The target was a nucleotidyltransferase family protein from Aquirufa, with the sequence: MTAENLDKIASYFLKKAQIKRAWLFGSHARGTHSPTSDIDIQIQVFKNTPFTLFDLAEIQQDLSQLLALEVDLVMLGAPLKSIAKQLNHDKILIYENLHPKLERANPMPLKWM

The starting design was a 77-residue helical minibinder: SEEEDEGLSEEERKRRFLRMLEENKRTAEAFRRRLAGNPRRRRRIARRVLRLAKRYRDDPEIFRDTEEVLRDFLAPQ

Predicted complex (target, then binder):
């Protein structure tokens, strides 16, 4: 995962008021990815904010086009047994919006392990 | 096995996720209106909704009716 791509992701999420946090997981978080590996991202939506599969699909499409790689989005709390272990051991916080209006110009600092 | 770090059981997380998904019809109409001038993007988003829903096909409560909602989403008006 490049710093340029992380900046693109953070800048994108600044425009999506629904998104509180995002984590990188999978091969890009472990550093075992190939140049064509899908980018796996988990997102957390603010409480009491409407969010559906159409919202998820739009973000996934937009990020995939922006990064020229397939982006695979998973919501925090989604019942996906096949990836639960990956999420719990691998994930790295890459975006956080603590105050949506105050944080629009300053993406959350990235934490790399 | 690590899902309990959030203080919720797997079943409680599933119920919260299902409640969030119940707005699919209302959201589809809003997306259709917003994307009326961009049929390529509308089709790409529909394809991704289908792929996302298929991830849950072993759970009929999550997967149900997605194809019908997408057919309506893609229909000409």
């Amino acid at each position: 995962m490049t710093a340029e791509n992380l900046d693109k992701i953070a800048s994108y999420f600044l425009k999506k008021a629904q998104i509180k946090r995002a984590w990188l997981f999978g091969s890009h978080a472990r550093g075992t990815h190939s140049p064509t590996s899908d980018i796996d991202i988990q997102i957390q939506v603010f409480k009491n904010t409407p969010f559906t599969l159409f919202d998820l699909a739009e973000i996934q499409q937009d990020l995939s086009q922006l990064l020229a790689l397939e982006v695979d989005l998973v919501m925090l709390g989604a019942p996906l047994k096949s990836i639960a272990k990956q999420l719990n051991h691998d994930k790295i916080l890459i975006y956080e919006n603590l105050h949506p209006k105050l944080e629009r110009a300053n993406p959350m600092p990235l934490k790399w392990m | 096995s690590e899902e309990e770090d959030e203080g919720l059981s797997e079943e409680e997380r599933k119920r919260r996720f299902l409640r969030m998904l119940e707005e699919n019809k209302r959201t589809a109409e809003a997306f259709r209106r917003r994307l009326a001038g961009n049929p390529r993007r509308r089709r790409r988003i529909a394809r991704r909704v289908l792929r996302l829903a298929k991830r849950y096909r072993d759970d009929p409560e999550i997967f149900r009716d997605t194809e019908e909602v997408l057919r309506d989403f893609l229909a000409p008006q």

The site centred on a target helix with a hydrophobic stretch (L53, F54, L56, A57) and a polar stretch (E58, Q60, Q61, D62), bordered by the target's acidic E70 and D72. Binder helices 2 and 3 lay across this surface, while helix 4 reached target F54. All structures and effects on binding were computational predictions, and none was measured. Each variant was made from the best design so far, called the parent sequence, and compared with it. Below, residues belong to the binder unless assigned to the target.

## Variant 1: M20I+F31L

The prediction for M20I+F31L was an improvement. In helix 2, F31 had rested against target F54, D55 and E58, whereas the smaller leucine touched only F54. I20 gave up the methionine's contacts with target F51 and M75, and N24 came to meet target T52. Since contacts were mostly lost, they did not readily explain the gain. Both mutations were carried forward.

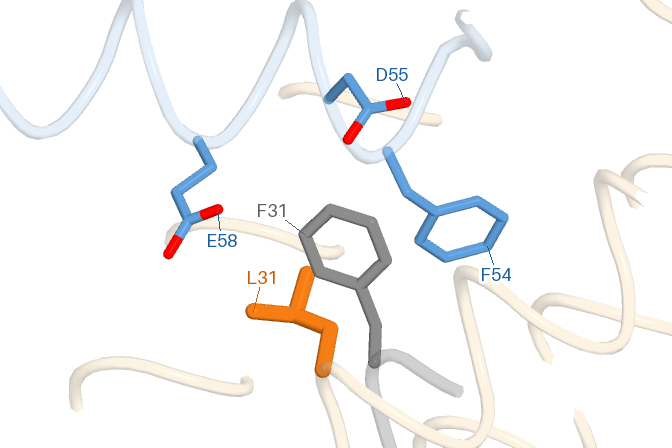
F31L beside target F54, D55 and E58, with the old side chain gray, the new one orange and target residues blue. Throughout, dashed lines are the polar contacts of just the one model drawn; the text goes by what most predictions agree on, which may be fewer bonds.

## Variant 2: R48E+F63L

The model indicated that R48E+F63L weakened the interface. From helix 3, R48 had formed a salt bridge with target E70 and hydrogen bonds to target Q61 and S64. Glutamate bonded to target Q60 instead but placed a negative charge near target E70, a plausible source of repulsion, and the binder shifted. F63 in helix 4 had only grazed the target.

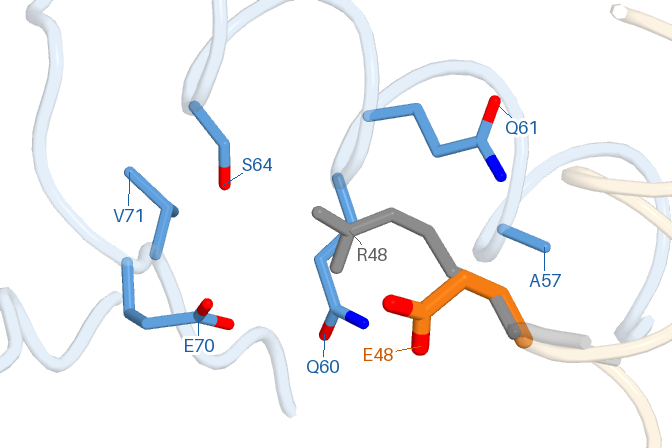
R48E with target Q60, Q61, S64 and E70.

## Variant 3: S1N+N24F+L52E

S1N+N24F+L52E was a predicted loss for binding. The binder adopted a different pose, without the contacts of N24 with target T52 or of helix 3 residue L52 with target L56 and A57. Burying a carboxylate against that nonpolar pair would probably be costly, although N24F may also have contributed. Position 1 stayed clear of the target.

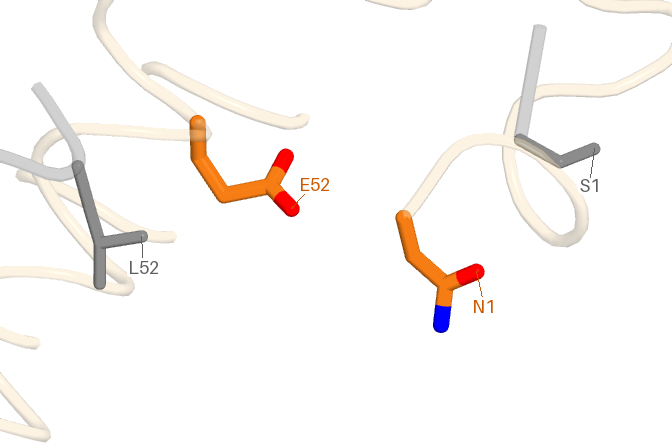
L52E and S1N, with the old binder laid onto the new pose and no target residue near enough to draw.

## Variant 4: T27Q+L31Y+Y56M

The computed result for T27Q+L31Y+Y56M was a setback. Q27 still met target T52, and Y31 added hydrogen bonds to target D55 and E58. In helix 3, however, Y56 had covered target L53, A78 and L80, and methionine retained only the first. The new polar bonds may not have repaid the lost packing.

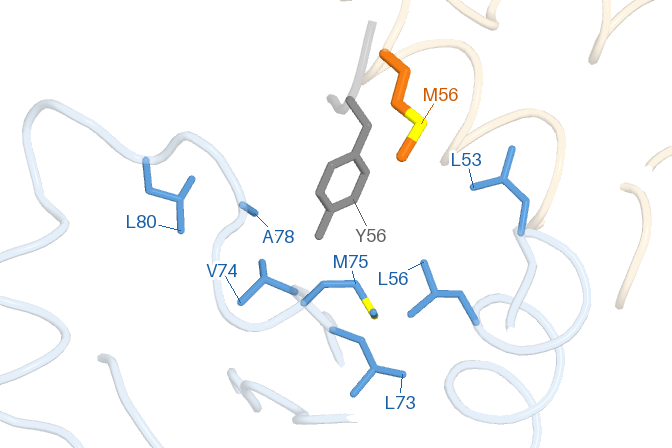
Y56M with target L53, A78 and L80.

## Variant 5: R34H+L52P

According to the model, R34H+L52P greatly weakened the interface. The binder could not be placed reliably, so its new contacts were unknown. Proline probably disrupted helix 3 where it met target L56 and A57, and the largely neutral histidine was unlikely to preserve the salt bridge from R34 to target E58.

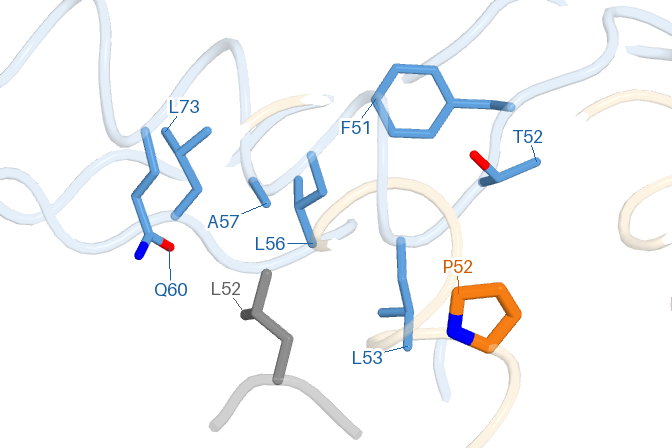
L52P laid onto the parent's pose, with target L53, L56 and A57.

## Variant 6: N24Q+D58K

N24Q+D58K was a predicted gain for binding. The longer amide at position 24 in helix 2 still lay against target T52, while loop position 58 had no stable contact before or after. Lysine may have suited the site's overall negative charge, but the contacts offered no clear explanation, and R51 even lost a salt bridge to target E70. Both mutations entered the parent sequence.

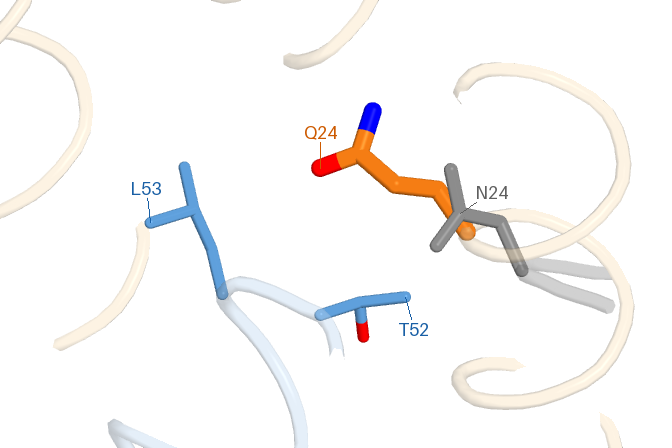
N24Q with target T52 and L53.

## Variant 7: V49L+L52A

For V49L+L52A, the prediction was a large setback, with no dependable placement of the binder. V49 had fitted against target L53 and F54, and L52 against target L56 and A57. Enlarging one side chain while truncating its neighbour probably spoiled the fit of helix 3 to this hydrophobic patch.

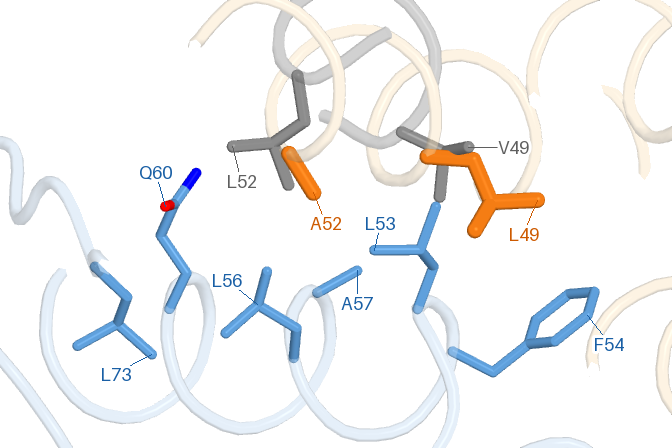
V49L and L52A with target L53, F54, L56 and A57.

## Variant 8: E3Y+R19Q+R48Q

The model suggested that E3Y+R19Q+R48Q weakened the interface. Y3 reached target R21, position 19 remained out of contact, and the pose shifted. Q48 hydrogen-bonded to target Q60 but lacked the arginine's links to target Q61, S64 and E70. As glutamine is neutral, losing those links may have been costly even without repulsion.

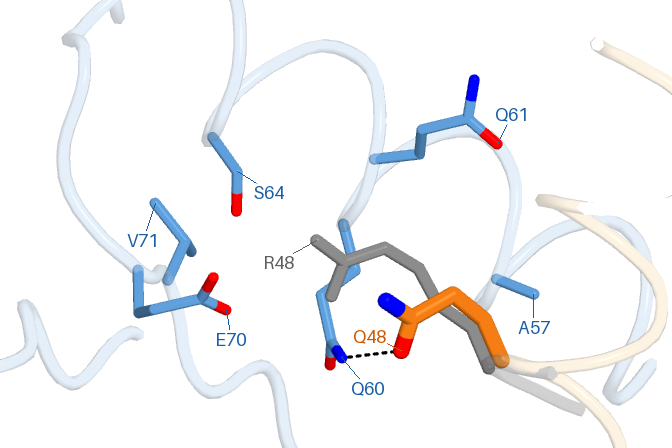
R48Q with target Q60, Q61, S64 and E70.

## Variant 9: L31K+R41S

L31K+R41S was a large computed loss for binding. K31 formed salt bridges with target D55 and E58, but serine in helix 3 abandoned those from R41 to target E58 and D62. The charge pairs were apparently not interchangeable, or lysine was poorly suited to a position beside target F54.

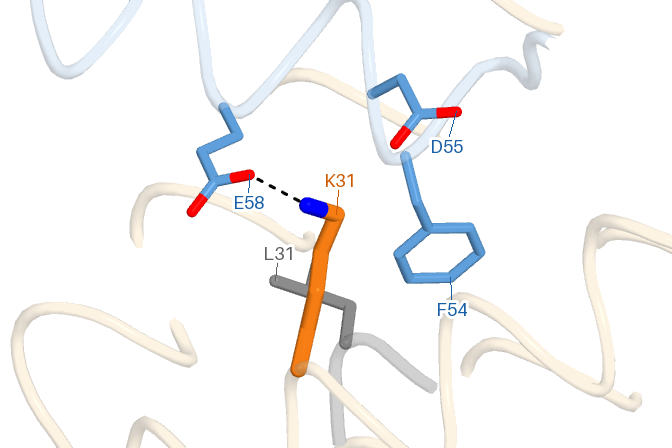
L31K with target F54, D55 and E58.

## Variant 10: R44N+R48H+A53F

The modelled outcome of R44N+R48H+A53F was a major setback. Along helix 3, N44 scarcely reached target Q61, and H48 touched target A57 and Q60 without the arginine's hydrogen bonds or salt bridge. Closer packing of F53 on target L53 and a new bond from R41 to target Q61 apparently did not compensate.

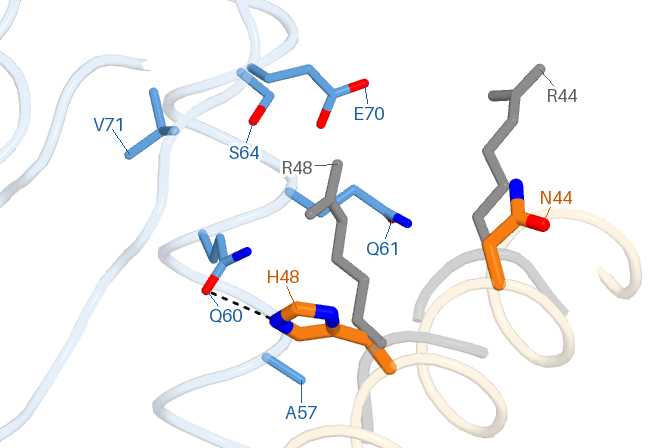
R48H and R44N with target A57, Q60, Q61 and E70.

## Variant 11: E23H+A28M+R44Y

In the model, E23H+A28M+R44Y severely weakened the interface and left the pose uncertain. A28 in helix 2 had sat directly against target F54, where methionine may have found too little room. The mutations of E23, near target P50, and R44, on target Q61, could also have been responsible.

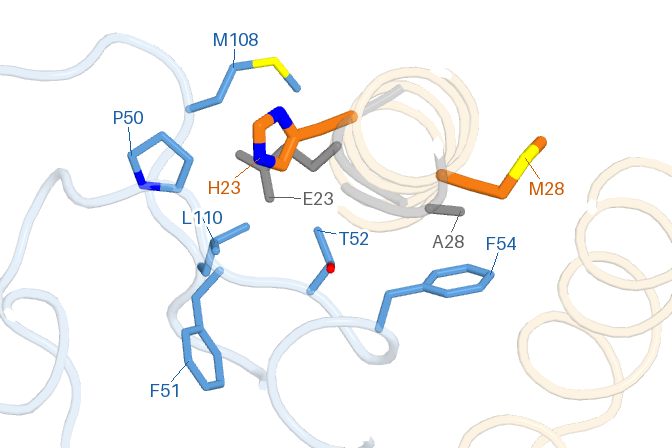
E23H and A28M with target P50, T52 and F54.

## Variant 12: E23Q+I45F

E23Q+I45F was a substantial predicted loss for binding. Q23 settled onto target P50 and T52, F45 extended helix 3 packing to target A57, and R34 replaced R41 as the partner of target D62. Meanwhile, T27 left target T52 and R44 left target Q61, suggesting that the bulky ring may have displaced its neighbours.

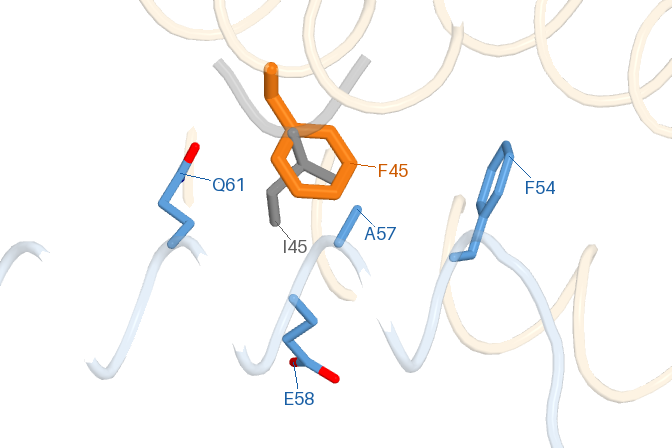
I45F with target A57, E58 and Q61.

## Variant 13: D5L+I20M+T27S

The prediction for D5L+I20M+T27S was an improvement. In helix 2, S27 kept the threonine's contact with target T52 and added a hydrogen bond, perhaps because its hydroxyl could orient more freely. Neither L5 nor the restored M20 touched the target consistently, and L31 lost contact with target F54. The new bond was a plausible cause, though never isolated. All three mutations were carried forward.

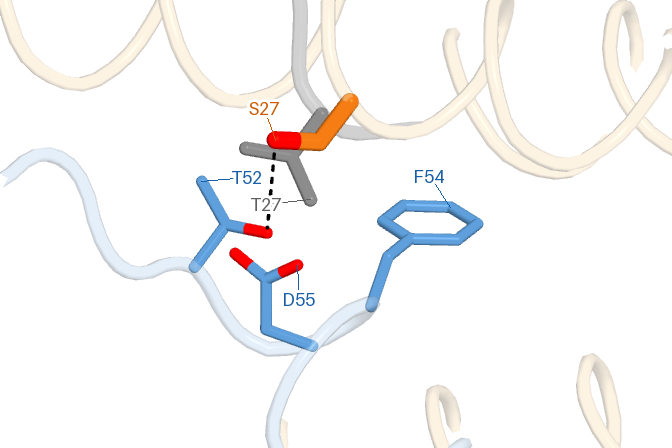
T27S with target T52, F54 and D55.

## Variant 14: E10P+E23R+Y56Q

The model indicated that E10P+E23R+Y56Q sharply weakened the interface. E23 had contacted target P50 and Y56 target L80, whereas their replacements only brushed target T52 and L53, respectively. P10 made no stable target contact but may have disturbed helix 2.

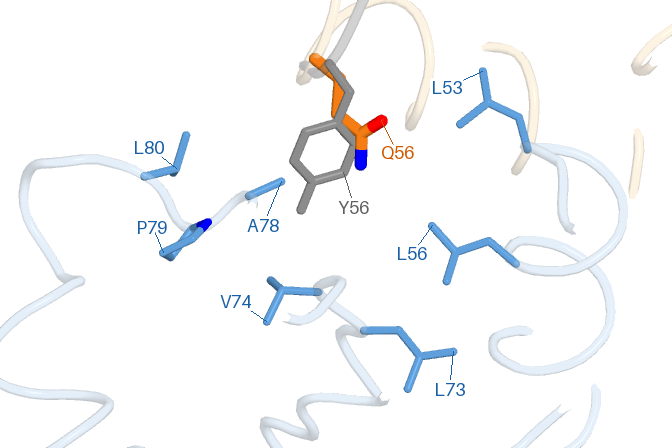
Y56Q with target L53, A78 and L80.

## Variant 15: E23R+Y56Q

E23R+Y56Q was a computed loss for binding, milder than with E10P, which suggested that the proline had added its own penalty. The contacts with target P50 and L80 again disappeared, despite extra packing by L31, V49 and L52. Glutamine was probably a poor substitute for an aromatic ring on this nonpolar edge, although E23R was not tested alone.

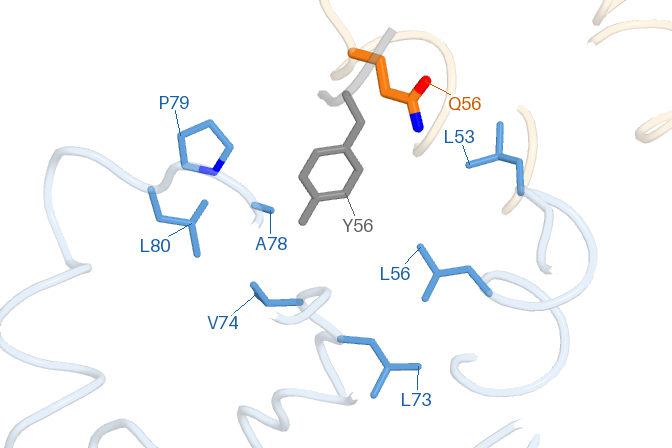
Y56Q with target L53, P79 and L80.

## Variant 16: E23L+Q24F+R44L

The computed result for E23L+Q24F+R44L was a large setback. The binder docked differently, with L23 on target L56, A57 and Q60, F24 on target L53, and L44 out of contact. The new hydrophobic surface on helix 2 may have competed for the patch previously held by helix 3.

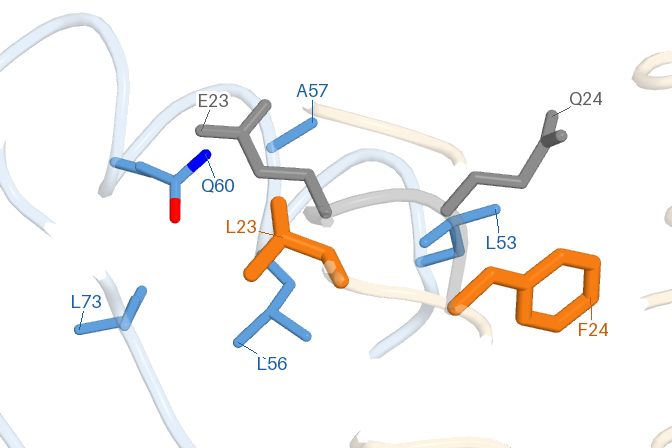
E23L and Q24F with target L53, L56, A57 and Q60, the old binder laid onto the new pose.

## Variant 17: Q24F+R44L+V49I

According to the model, Q24F+R44L+V49I greatly weakened the interface. The original residues had together touched target T52, L53, F54 and Q61, but in the altered pose none of the replacements held a contact. Every variant containing F24 had changed pose, which implicated that ring without proving it responsible.

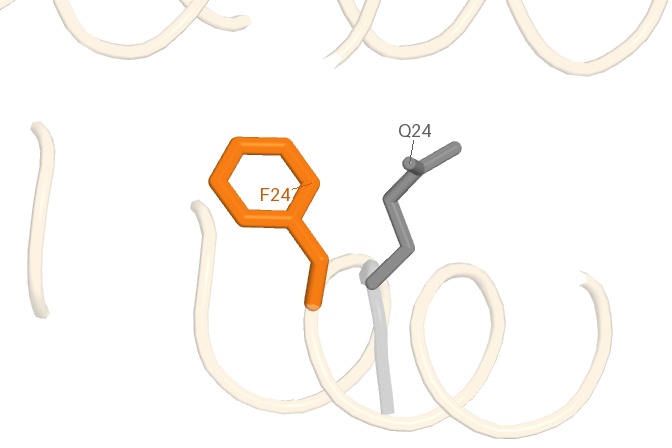
Q24F, with the old binder laid onto the new pose and no target residue near enough to draw.

## Variant 18: L52M+Y56I+F73Y

L52M+Y56I+F73Y was a large predicted loss for binding. As the binder shifted, M52 spread onto target L53 and Q60, but I56 no longer reached target L80, and Y73 in helix 4 left target F54. Losing these hydrophobic contacts probably outweighed the methionine's wider reach.

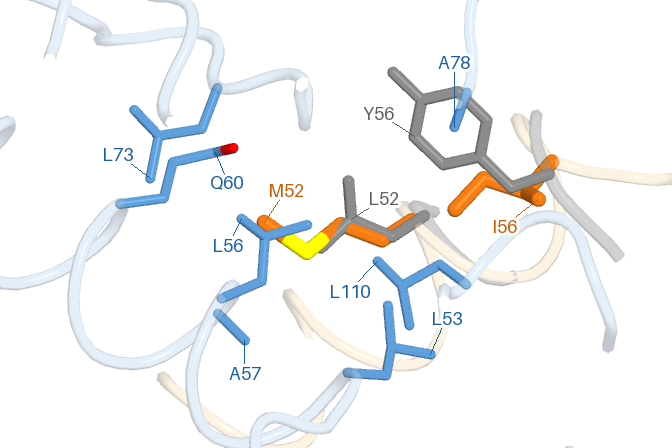
L52M and Y56I with target L53, L56, A57, Q60 and L110.

## Variant 19: L35F+R57F+A75R

For L35F+R57F+A75R, the modelled outcome was a major setback. Loop positions 57 and 75 stayed off the target, while F35 newly met target E58. The pose shifted, separating S27 from target T52 and E23 from target P50, although M20 and L31 gained contacts. The larger ring may have levered helix 2 out of position.

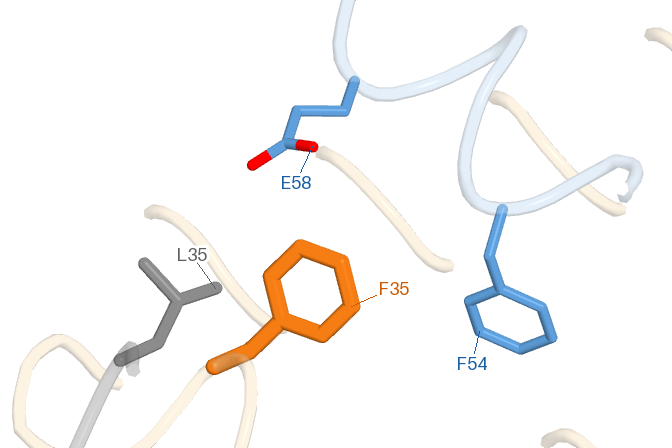
L35F with target F54 and E58.

## The resulting design

Variant 13 was the best overall and was predicted to bind far better than the starting design. It carried D5L+N24Q+T27S+F31L+D58K: SEEELEGLSEEERKRRFLRMLEEQKRSAEALRRRLAGNPRRRRRIARRVLRLAKRYRKDPEIFRDTEEVLRDFLAPQ

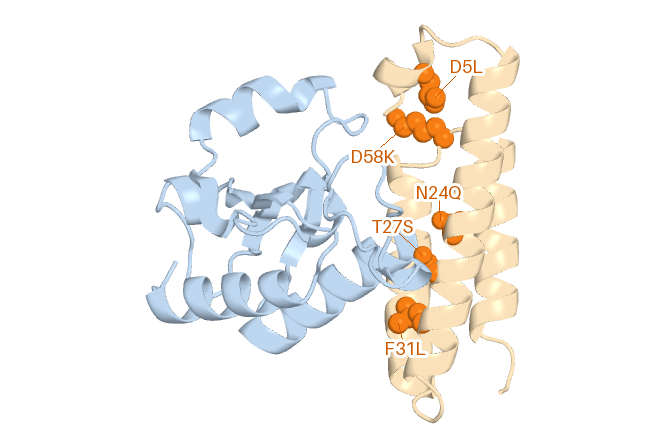
The final complex, with the target pale blue, the binder pale orange and side chains differing from the start as orange spheres.

The predictions favored a closely fitted hydrophobic centre. Target F54 was surrounded by the small A28 together with V49, V69, L70 and F73, while L52 covered target L56 and A57 and the aromatic Y56 reached target L80. Around this centre they favored arginines facing acids: R34 with target E58, R41 with target D62, R55 with target D72, and R48 with target E70. Every variant that replaced R48 or L52 fared worse, though always alongside other mutations.

On helix 2, the preferred designs had modest side chains, namely glutamine at 24 and serine at 27 beside target T52, and leucine at 31. With the caution that mutations came in groups, the predictions argued against aromatic rings at 24, 35 and 45, enlargement at 28 and 49, charge or proline at 52, loss of the ring at 56, and shortening the interface arginines at 34, 41 and 48, even in exchange for new contacts elsewhere.